The target was a ribonuclease R winged-helix domain-containing protein from the DPANN group of archaea, possibly a single domain of it. Its binding site spanned several helices and adjoining loops.

Target sequence: MSKIQLPEAELVRRTFIVKEVDLPPHVRMTKRSLLRWFALSSGLISEQESRQTVLDVLDALLYFHLSKKTTPSTKEIQSYIREKTQEEISEKLLRYHLKRLLDLNFLVRDKQSYKFNPAPNADPNDLVASFNYWISQGVHSSTKNIENALGDLTKTYL

The starting design was a helical minibinder of 79 residues: NEEELQEEIEEQDQLDLEFDKLYRRFKKGKKVSLKKLKDILKELKKNIKKVKNKDLKIAFKLLYKEVKKFYKKAKKRQQ

Computed backbone of the complex, before any changes:
């Protein structure tokens, strides 16, 4: 039996997950703890899974973009992860994790390569500016719309 | 000093990565080396005593707790 979907569901453009997570000094001390914190707070991993392959994908993207200063293909990302972790990631799983970042507009695909989406008029390596422009501003406008809609809704009960 | 602190930070990250490799093998249903886990626990314990920076010491203690919990779970499954 098919279910009738909520009519307003087709109006969804993006889904943001932002968790209110404390950022204590010990988390900031090391790369891996800070990477996990970032992934958790931005909804890329769940609380039940602390060591997921999405973290390997994020590490690879950050390495190529910031350290090597190149835009990697899926093959290059797979090779990096194999060398770093001694485990293979399937192309299917890799593309799944990449799609999540593409859907947020934080990552863009250029032919067969992937790069972080630069913010207008900002240094392409300024990932904080990129996150602010493509994600944080969308979160803010979404919460403002929710507040306005709640205001309109409450008027109907008065 | 700053150079010694950076080396200790890198050590914590490396032990975290080594544990992560074993954790992922376990989640795939594969056997993991209990000896490697004991070695990681030994190094973590050594660093907890050695490291002076308060926040880095906490990072080592938390990783030690996580690895020890996992070691008990892996040992039980692989009996």
């Amino acid at each position: 039996m098919s279910k009738i979907q909520l009519p307003e569901a087709e109006l969804v453009r993006r889904t943001f997950i932002v968790k209110e997570v404390d950022l204590p000094p010990h988390v900031r001390m090391t790369k891996r703890s800070l990477l996990r914190w970032f992934a958790l707070s931005s909804g890329l991993i769940s609380e039940q899974e602390s060591r997921q392959t999405v973290l390997d994908v994020l590490d690879a993207l950050l390495y190529f973009h910031l350290s090597k200063k190149t835009t990697p293909s899926t093959k290059e990302i797979q090779s990096y992860i194999r060398e770093k972790t001694q485990e293979e990631i399937s192309e299917k799983l890799l593309r799944y994790h990449l799609k999540r970042l593409l859907d947020l507009n934080f990552l863009v695909r250029d032919k067969q390569s992937y790069k972080f989406n630069p913010a207008p008029n900002a240094d392409p390596n300024d990932l904080v500016a990129s996150f602010n422009y493509w994600i944080s501003q969308g979160v803010h406008s979404s919460t403002k719309n929710i507040e306005n809609a709640l205001g309109d809704l409450t008027k109907t009960y008065l | 000093n700053e150079e010694e602190l950076q080396e200790e930070i890198e050590e914590q990250d490396q032990l975290d990565l080594e544990f992560d490799k074993l954790y992922r093998r376990f989640k795939k249903g594969k056997k993991v080396s209990l000896k490697k886990l004991k070695d990681i626990l030994k190094e973590l314990k050594k660093n907890i005593k050695k490291v002076k920076n308060k926040d880095l010491k906490i990072a080592f203690k938390l990783l030690y707790k996580e690895v020890k919990k996992f070691y008990k779970k892996a040992k039980k499954r692989q009996q």

All structures and binding outcomes here were computed, and none was measured. Each candidate was built on the best design so far, the incumbent, and compared with it. Replaced residues belong to the binder, and the residues they touched belong to the target.

## Candidate 1

Glutamates went in place of Asp13 and Asp16, and alanine in place of Glu18, which had no steady contact. Asp13 had hydrogen-bonded to the backbone of Lys31 and Arg32, while Asp16 formed salt bridges with Arg32, Arg36 and Arg51. Predicted affinity came out far behind the incumbent's. No reliable binding position emerged. Both glutamates preserved the charge, so extra length may have mattered.

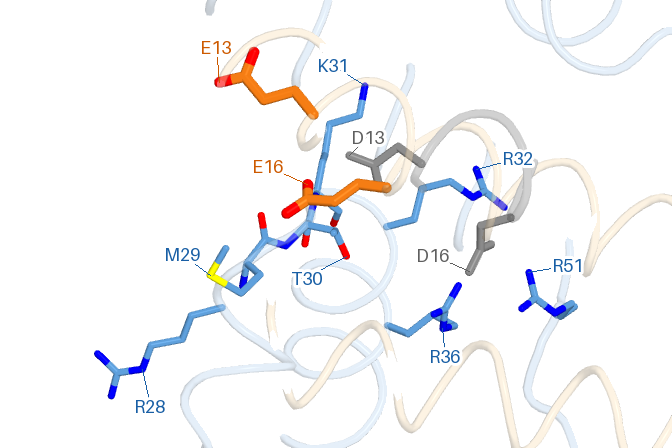
Glutamates in place of Asp13 and Asp16, overlaid on the incumbent's pose near Lys31, Arg32, Arg36 and Arg51, with old side chains gray, new ones orange and target residues blue. These views use one predicted model apiece and draw its polar contacts as dashes; the text follows the consensus of the predictions, so the two can differ.

## Candidate 2

This candidate had glutamate in place of Asp16, valine in place of Leu17 and tryptophan in place of Arg24. Leu17 had rested against Arg32 and Lys84, and Arg24 had paired with Asp56. The replacements were predicted to disfavor complex formation. Glu16 kept the salt bridges, but Val17 only grazed Lys84. Trp24 lay across Arg51, Gln52, Thr53 and Thr85, which perhaps could not repay the lost charge pair.

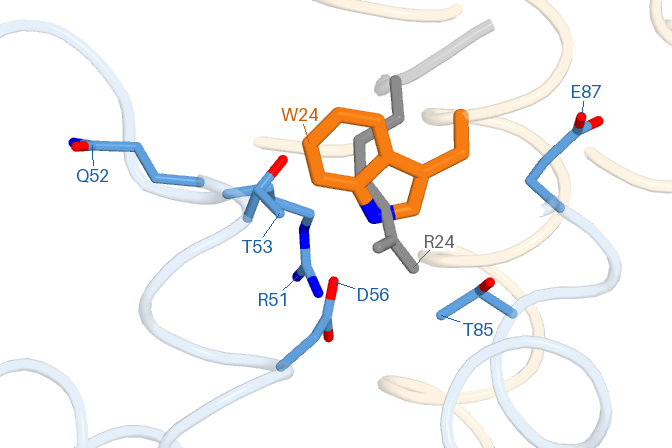
Tryptophan in place of Arg24, with the target's Arg51, Thr53 and Asp56.

## Candidate 3

Glutamine went in place of Arg24, arginine in place of Asp55 and histidine in place of Leu63. Arg24 had bridged to Asp56, Asp55 had lain against Pro25, His26 and Met29, and Leu63 had brushed Arg51. The result was a much weaker predicted binder. Its placement was uncertain, though neutral glutamine could not have kept the salt bridge.

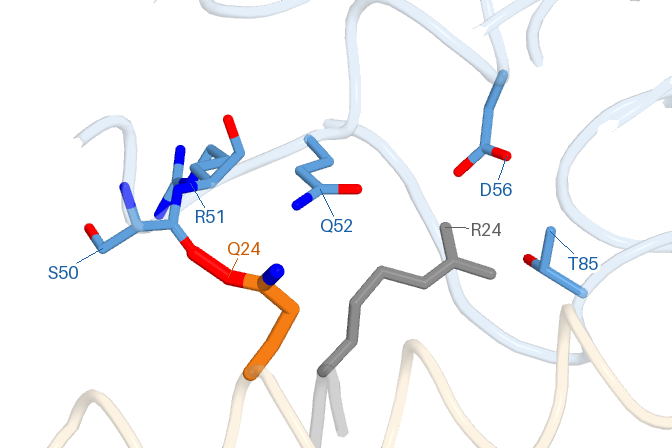
Glutamine in place of Arg24, with the target's Gln52, Asp56 and Thr85.

## Candidate 4

Tyrosines went in place of Asp13 and Asp55, and threonine in place of Ile58. Asp13 had bonded to the target's backbone, and the other two had touched His26. Modelled affinity fell behind the incumbent's. Tyr55 and Thr58 kept their predecessors' partners. Tyr13 hydrogen-bonded to Lys84 but gave up the backbone bonds, a plausible cost, and the binder's Asp16 lost Arg36.

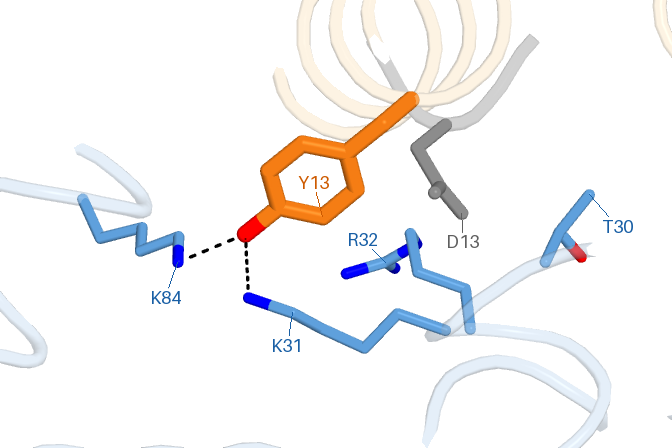
Tyrosine in place of Asp13, with the target's Lys31, Arg32 and Lys84.

## Candidate 5

Tyrosine went in place of Asp20, and serines in place of Arg24 and Ile58, the partners of Asp56 and His26 respectively. Asp20 had bridged Arg32 and Arg51 while sitting near the like-charged Asp56. In the prediction, these replacements strongly disfavored the complex. Tyr20 hydrogen-bonded to Asp56 and Ser58 still touched His26, but Ser24 held nothing. Relieving the repulsion probably counted for less than losing the salt bridges.

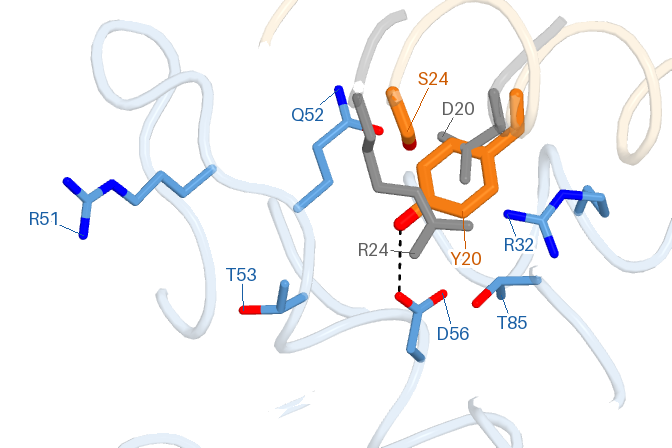
Tyrosine in place of Asp20 and serine in place of Arg24, with the target's Arg32, Arg51 and Asp56.

## Candidate 6

Asparagine went in place of the arginine-binding Asp16, lysine in place of Leu17 and isoleucine in place of Ala59. Leu17 had leaned on Arg32 and Lys84, while Ala59 barely reached His26. This left a far weaker binder in the model. Ile59 gained packing on His26 and Met29, but Asn16 offered hydrogen bonds instead of salt bridges, and Lys17 lost contact. Both of those changes made the binder more positive, which likely suited this basic patch poorly.

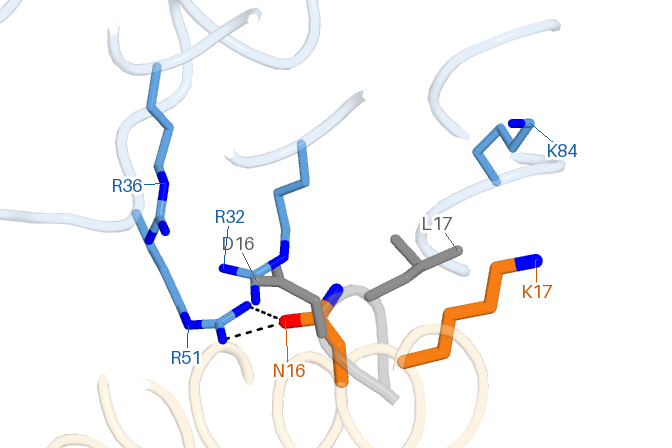
Asparagine in place of Asp16 and lysine in place of Leu17, with the target's Arg32, Arg36, Arg51 and Lys84.

## Candidate 7

Asparagines went in place of Asp20 and Glu66, both salt-bridged to Arg51, and valine in place of Ile58, beside His26. Computed affinity trailed the incumbent's by a wide margin. Val58 still met His26, but Asn20 only skimmed Arg32 and Gln52, and Asn66 had no lasting contact. Asparagine is about the size of aspartate, pointing to lost charge as a likely cause.

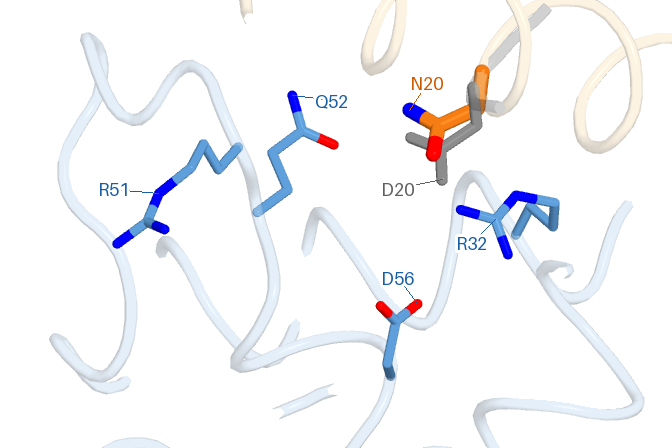
Asparagine in place of Asp20, with the target's Arg32, Arg51 and Asp56.

## Candidate 8

Valine went in place of Leu17, alanine in place of Arg25 and glutamine in place of Leu62. Leu17 had packed against Arg32 and Lys84, while the others grazed Glu87 and His26 respectively. Complex formation looked much less favorable in the model. Ala25 lost contact and Gln62 stayed marginal. Val17 seemed too short to pack well and, as in the earlier valine candidate, the binder's Asp13 lost its bond to Lys31.

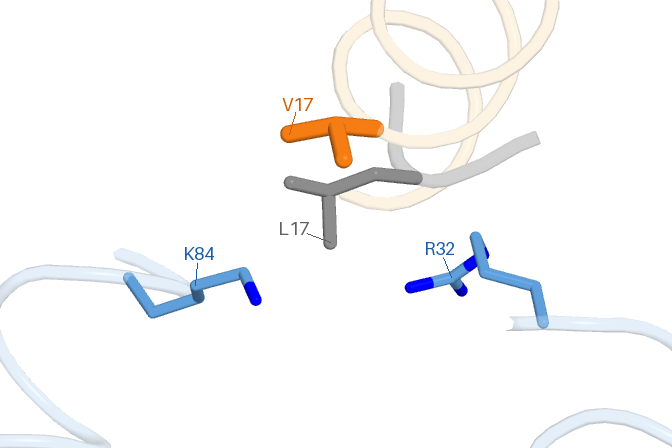
Valine in place of Leu17, with the target's Arg32 and Lys84.

## Candidate 9

Isoleucine went in place of Arg24, proline in place of Lys27 and lysine in place of Leu63. Arg24 had paired with Asp56, while Lys27 had brushed Glu49 and Leu63 had brushed Arg51. The binder was predicted to be far weaker. It found no dependable pose. Isoleucine cannot form a salt bridge, and proline may have disturbed the first helix.

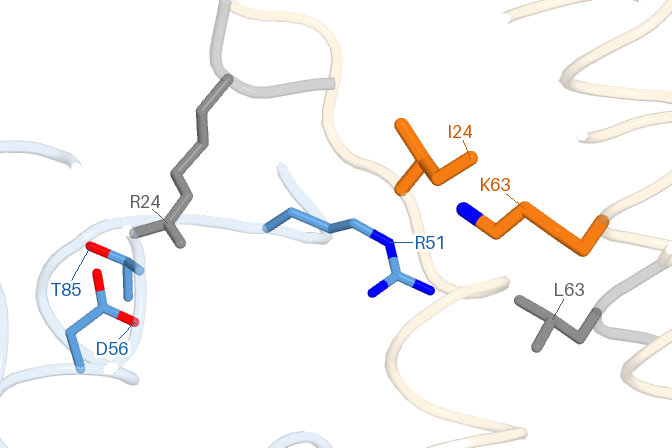
Isoleucine in place of Arg24 and lysine in place of Leu63, overlaid on the incumbent's pose near Arg51 and Asp56.

## Candidate 10

Lysine went in place of Arg25, leucine in place of Ala59 and glutamate in place of Leu62. Arg25 had lightly touched Glu87, and the other two His26. Predicted affinity came out ahead, and all three replacements entered the new incumbent. Lys25 and Glu62 remained peripheral, while Leu59 reached His26, Met29, Thr30 and Ser33. Filling that space plausibly helped, although the leucine was never tested alone.

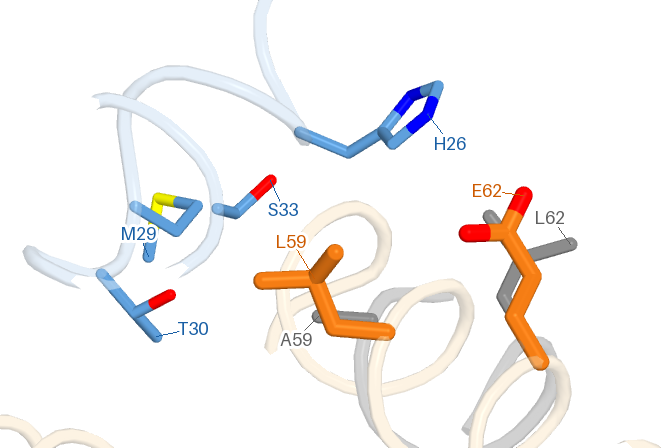
Leucine in place of Ala59 and glutamate in place of Leu62, with the target's His26, Met29, Thr30 and Ser33.

## Candidate 11

Valine went in place of Ile9, histidine in place of Arg24 and lysine in place of Leu59. Ile9 and Leu59 had both covered Met29 and Thr30, and Arg24 had held Asp56. The replacements were expected to strongly disfavor the complex. No convincing arrangement was found. Lysine may have put a charge where nonpolar packing fitted better, and the shorter, mostly neutral histidine is a poor substitute for arginine.

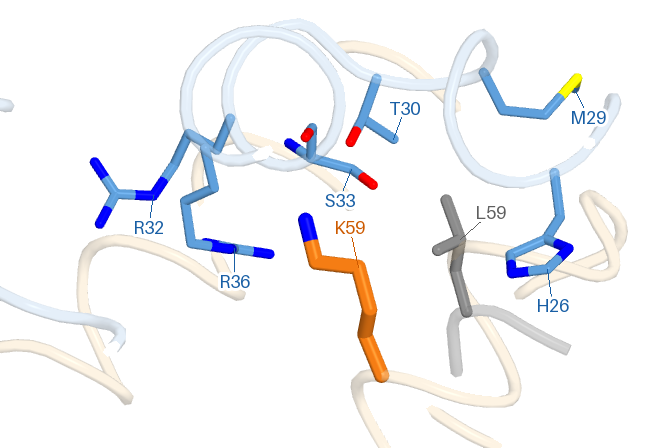
Lysine in place of Leu59, overlaid on the incumbent's pose near His26, Met29 and Arg32.

## Candidate 12

Glutamate went in place of Phe19, leucine in place of Lys25 and tyrosine in place of Lys30. Phe19 had lain against Arg51, Lys25 had grazed Glu87, and Lys30 had salt-bridged to it. This made a much weaker predicted binder. Its position was unresolved. Losing an aromatic face against Arg51 may have hurt, as may losing positive charge near Glu87.

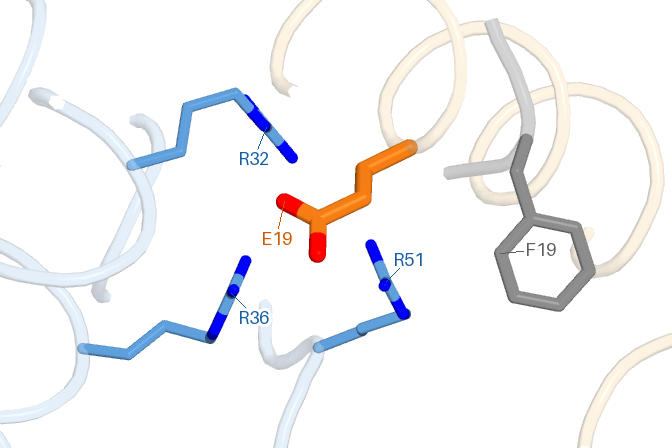
Glutamate in place of Phe19, overlaid on the incumbent's pose near Arg32, Arg36 and Arg51.

## Candidate 13

Methionine went in place of Gln12, tryptophan in place of Phe19 and valine in place of Lys21. The old residues had touched Thr30, Arg51, and Thr85 with Gln86, respectively. Modelled affinity surpassed the incumbent's, and all three were carried forward. Met12 and Trp19 kept the same partners, and Val21 met Thr85 and Glu87. The binder's Asp13 gained hydrogen bonds to Thr30 and the Lys31 backbone, though its Asp16 lost the Arg32 bridge. More nonpolar surface, including a broader ring against Arg51, may explain the gain.

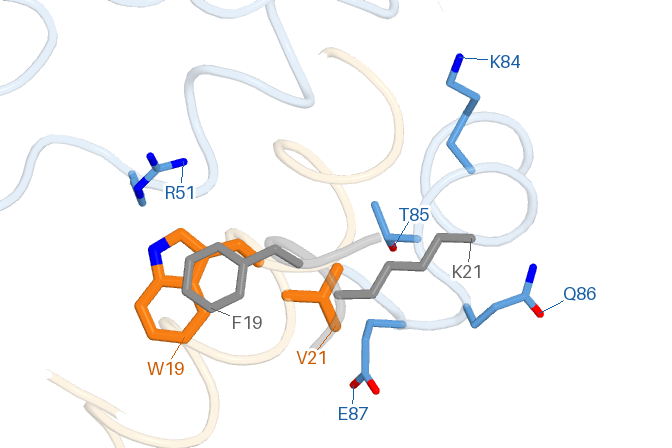
Valine in place of Lys21 and tryptophan in place of Phe19, with the target's Arg51, Thr85 and Glu87.

## Candidate 14

Glutamine went in place of Asp13, tyrosine in place of Trp19 and aspartate in place of Glu66. Asp13 had hydrogen-bonded along Thr30, Lys31 and Arg32, while the others engaged Arg51. The model found complex formation far less favorable. Tyr19 still met Arg51, but Gln13 kept only the bond to Lys31, and Asp66 lost its salt bridge. The shorter acid probably could not reach.

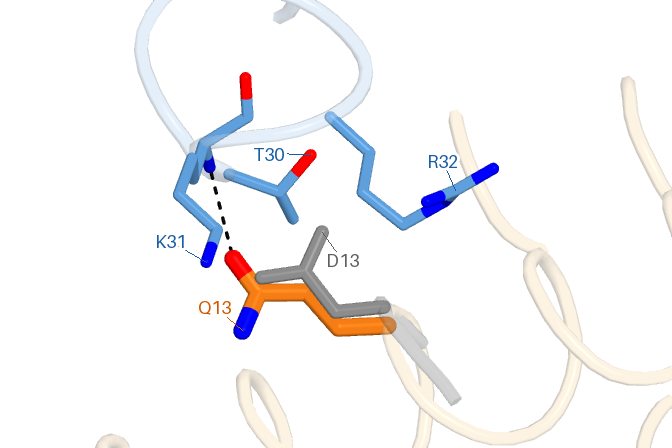
Glutamine in place of Asp13, with the target's Thr30, Lys31 and Arg32.

## Candidate 15

Arginines went in place of Asp13 and Leu56, and glutamine in place of Asp16. Asp13 had held the backbone of Lys31 and Arg32, Asp16 had bridged Arg36 and Arg51, and Leu56 had skimmed Met29 and Thr30. The binder came out far weaker in the prediction. It had no trustworthy pose, plausibly because added positive charge faced an already positive surface.

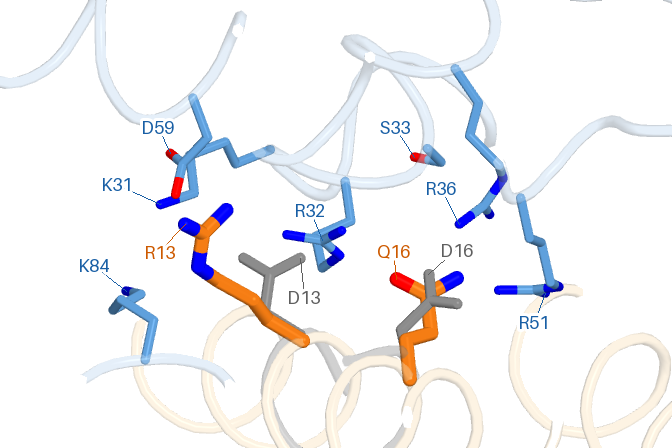
Glutamine in place of Asp16 and arginine in place of Asp13, overlaid on the incumbent's pose near Lys31, Arg32 and Arg36.

## Candidate 16

Isoleucines went in place of Val21 and Asn53, and methionine in place of Ile58. Val21 had touched Thr85 and Glu87, Asn53 had grazed Met29, and Ile58 had rested on His26. Computed affinity came out behind. Ile21 lost Glu87 and the binder's Lys27 lost a salt bridge to Glu49, while its Glu62 gained a hydrogen bond to His26. These mixed shifts offered no clear explanation.

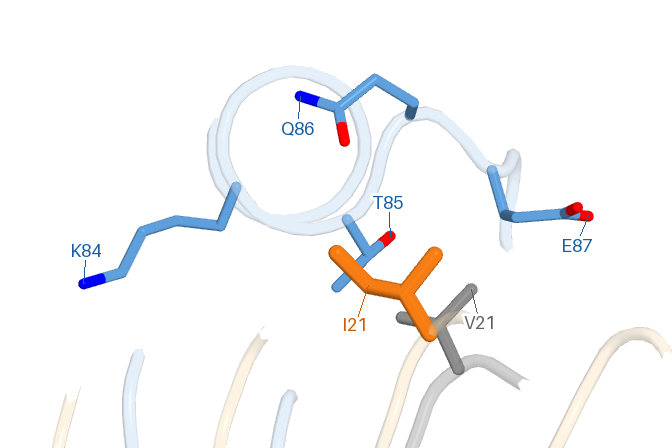
Isoleucine in place of Val21, with the target's Thr85 and Glu87.

## Candidate 17

Glutamine went in place of Ile9, glutamate in place of Asp13 and proline in place of Asp16. Ile9 had covered Met29 and Thr30, and the aspartates had engaged the target's backbone and arginines. The replacements were predicted to disfavor the complex heavily. No reliable pose appeared. Proline removed a charge and may also have kinked the helix.

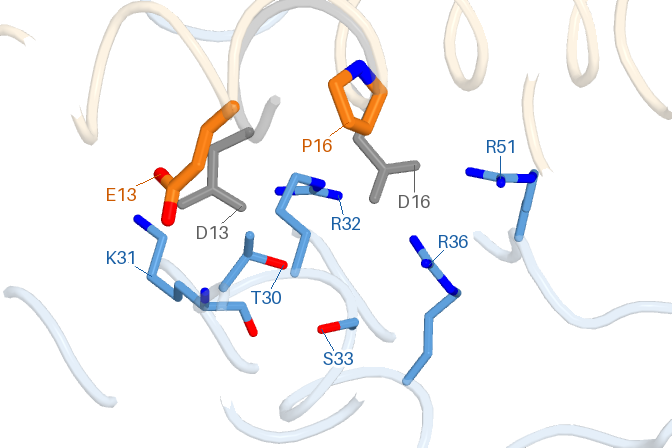
Glutamate in place of Asp13 and proline in place of Asp16, overlaid on the incumbent's pose near Lys31, Arg32 and Arg36.

## Candidate 18

Aspartate went in place of the binder's Ser33, alanine in place of Leu41 and asparagine in place of Asp55. Only Asp55 had steadily touched the target, at Pro25, His26 and Met29. The result was predicted to bind about equally well, and the incumbent stayed. Asn55 kept those contacts, suggesting that this position did not need a charge.

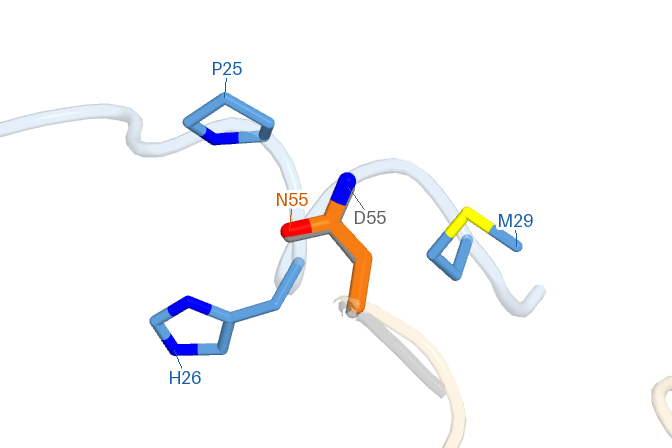
Asparagine in place of Asp55, with the target's Pro25, His26 and Met29.

## Candidate 19

Isoleucine went in place of Asp16, phenylalanine in place of Tyr23 and arginine in place of Lys27. Asp16 had bridged Arg36 and Arg51, Tyr23 had flanked Arg51, and Lys27 had paired with Glu49. Predicted affinity fell far behind. The binder's placement was uncertain. The other replacements were conservative, making the loss of the acid the likeliest cause.

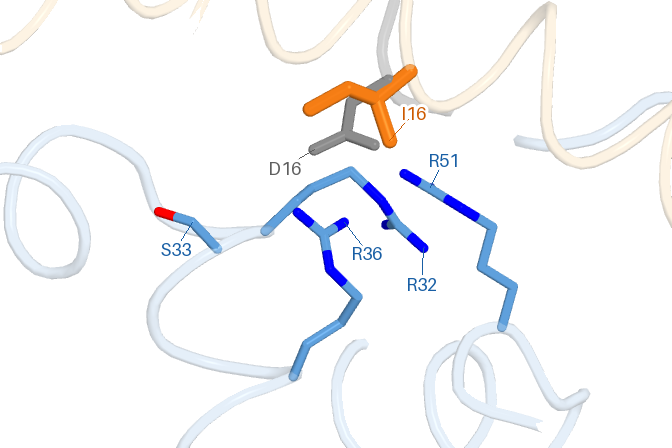
Isoleucine in place of Asp16, overlaid on the incumbent's pose near Arg32, Arg36 and Arg51.

## What the predictions favored

The best design was candidate 13, which had a confidently modelled interface and was predicted to bind better than the start. It carried Met12, Trp19, Val21, Lys25, Leu59 and Glu62.

Final sequence: NEEELQEEIEEMDQLDLEWDVLYRKFKKGKKVSLKKLKDILKELKKNIKKVKNKDLKILFKELYKEVKKFYKKAKKRQQ

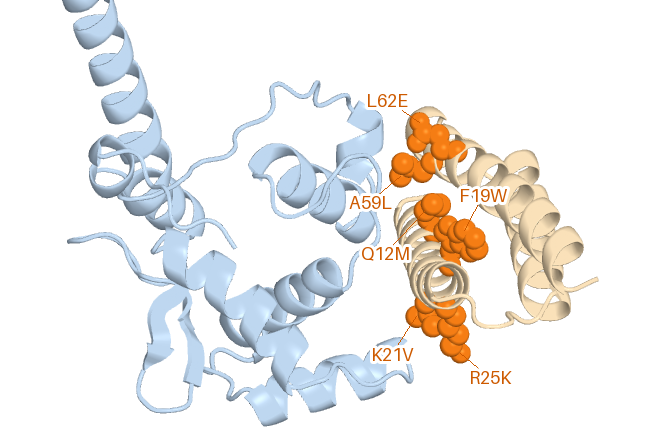
The final complex, with the target pale blue, the binder pale orange and side chains that differ from the start as orange spheres.

Because replacements came in groups, each position's role remains an inference. The predictions favored acids facing the target's basic patch: the binder's Asp13 at the backbone of Lys31 and Arg32, Asp16 and Asp20 among the arginines, and the longer Glu66 reaching Arg51. Positive charge suited the binder's Arg24, opposite Asp56, and perhaps Lys25 and Lys27, opposite Glu87 and Glu49.

Around those charges, the models favored aromatic rings at binder positions 19 and 23 against Arg51, leucine at 17 against Arg32 and Lys84, and valine at 21 against Thr85. The binder's Ile9, Met12, Ile58 and Leu59 supplied nonpolar cover from the target's His26 to Ser33, while position 55 accepted aspartate or asparagine.

The changes to avoid, by these predictions, were neutralizing the acids facing the basic patch, replacing Asp13 or Arg24, shortening Leu17 or Glu66, and putting positive charge at 13, 17 or 59 or proline in the first helix.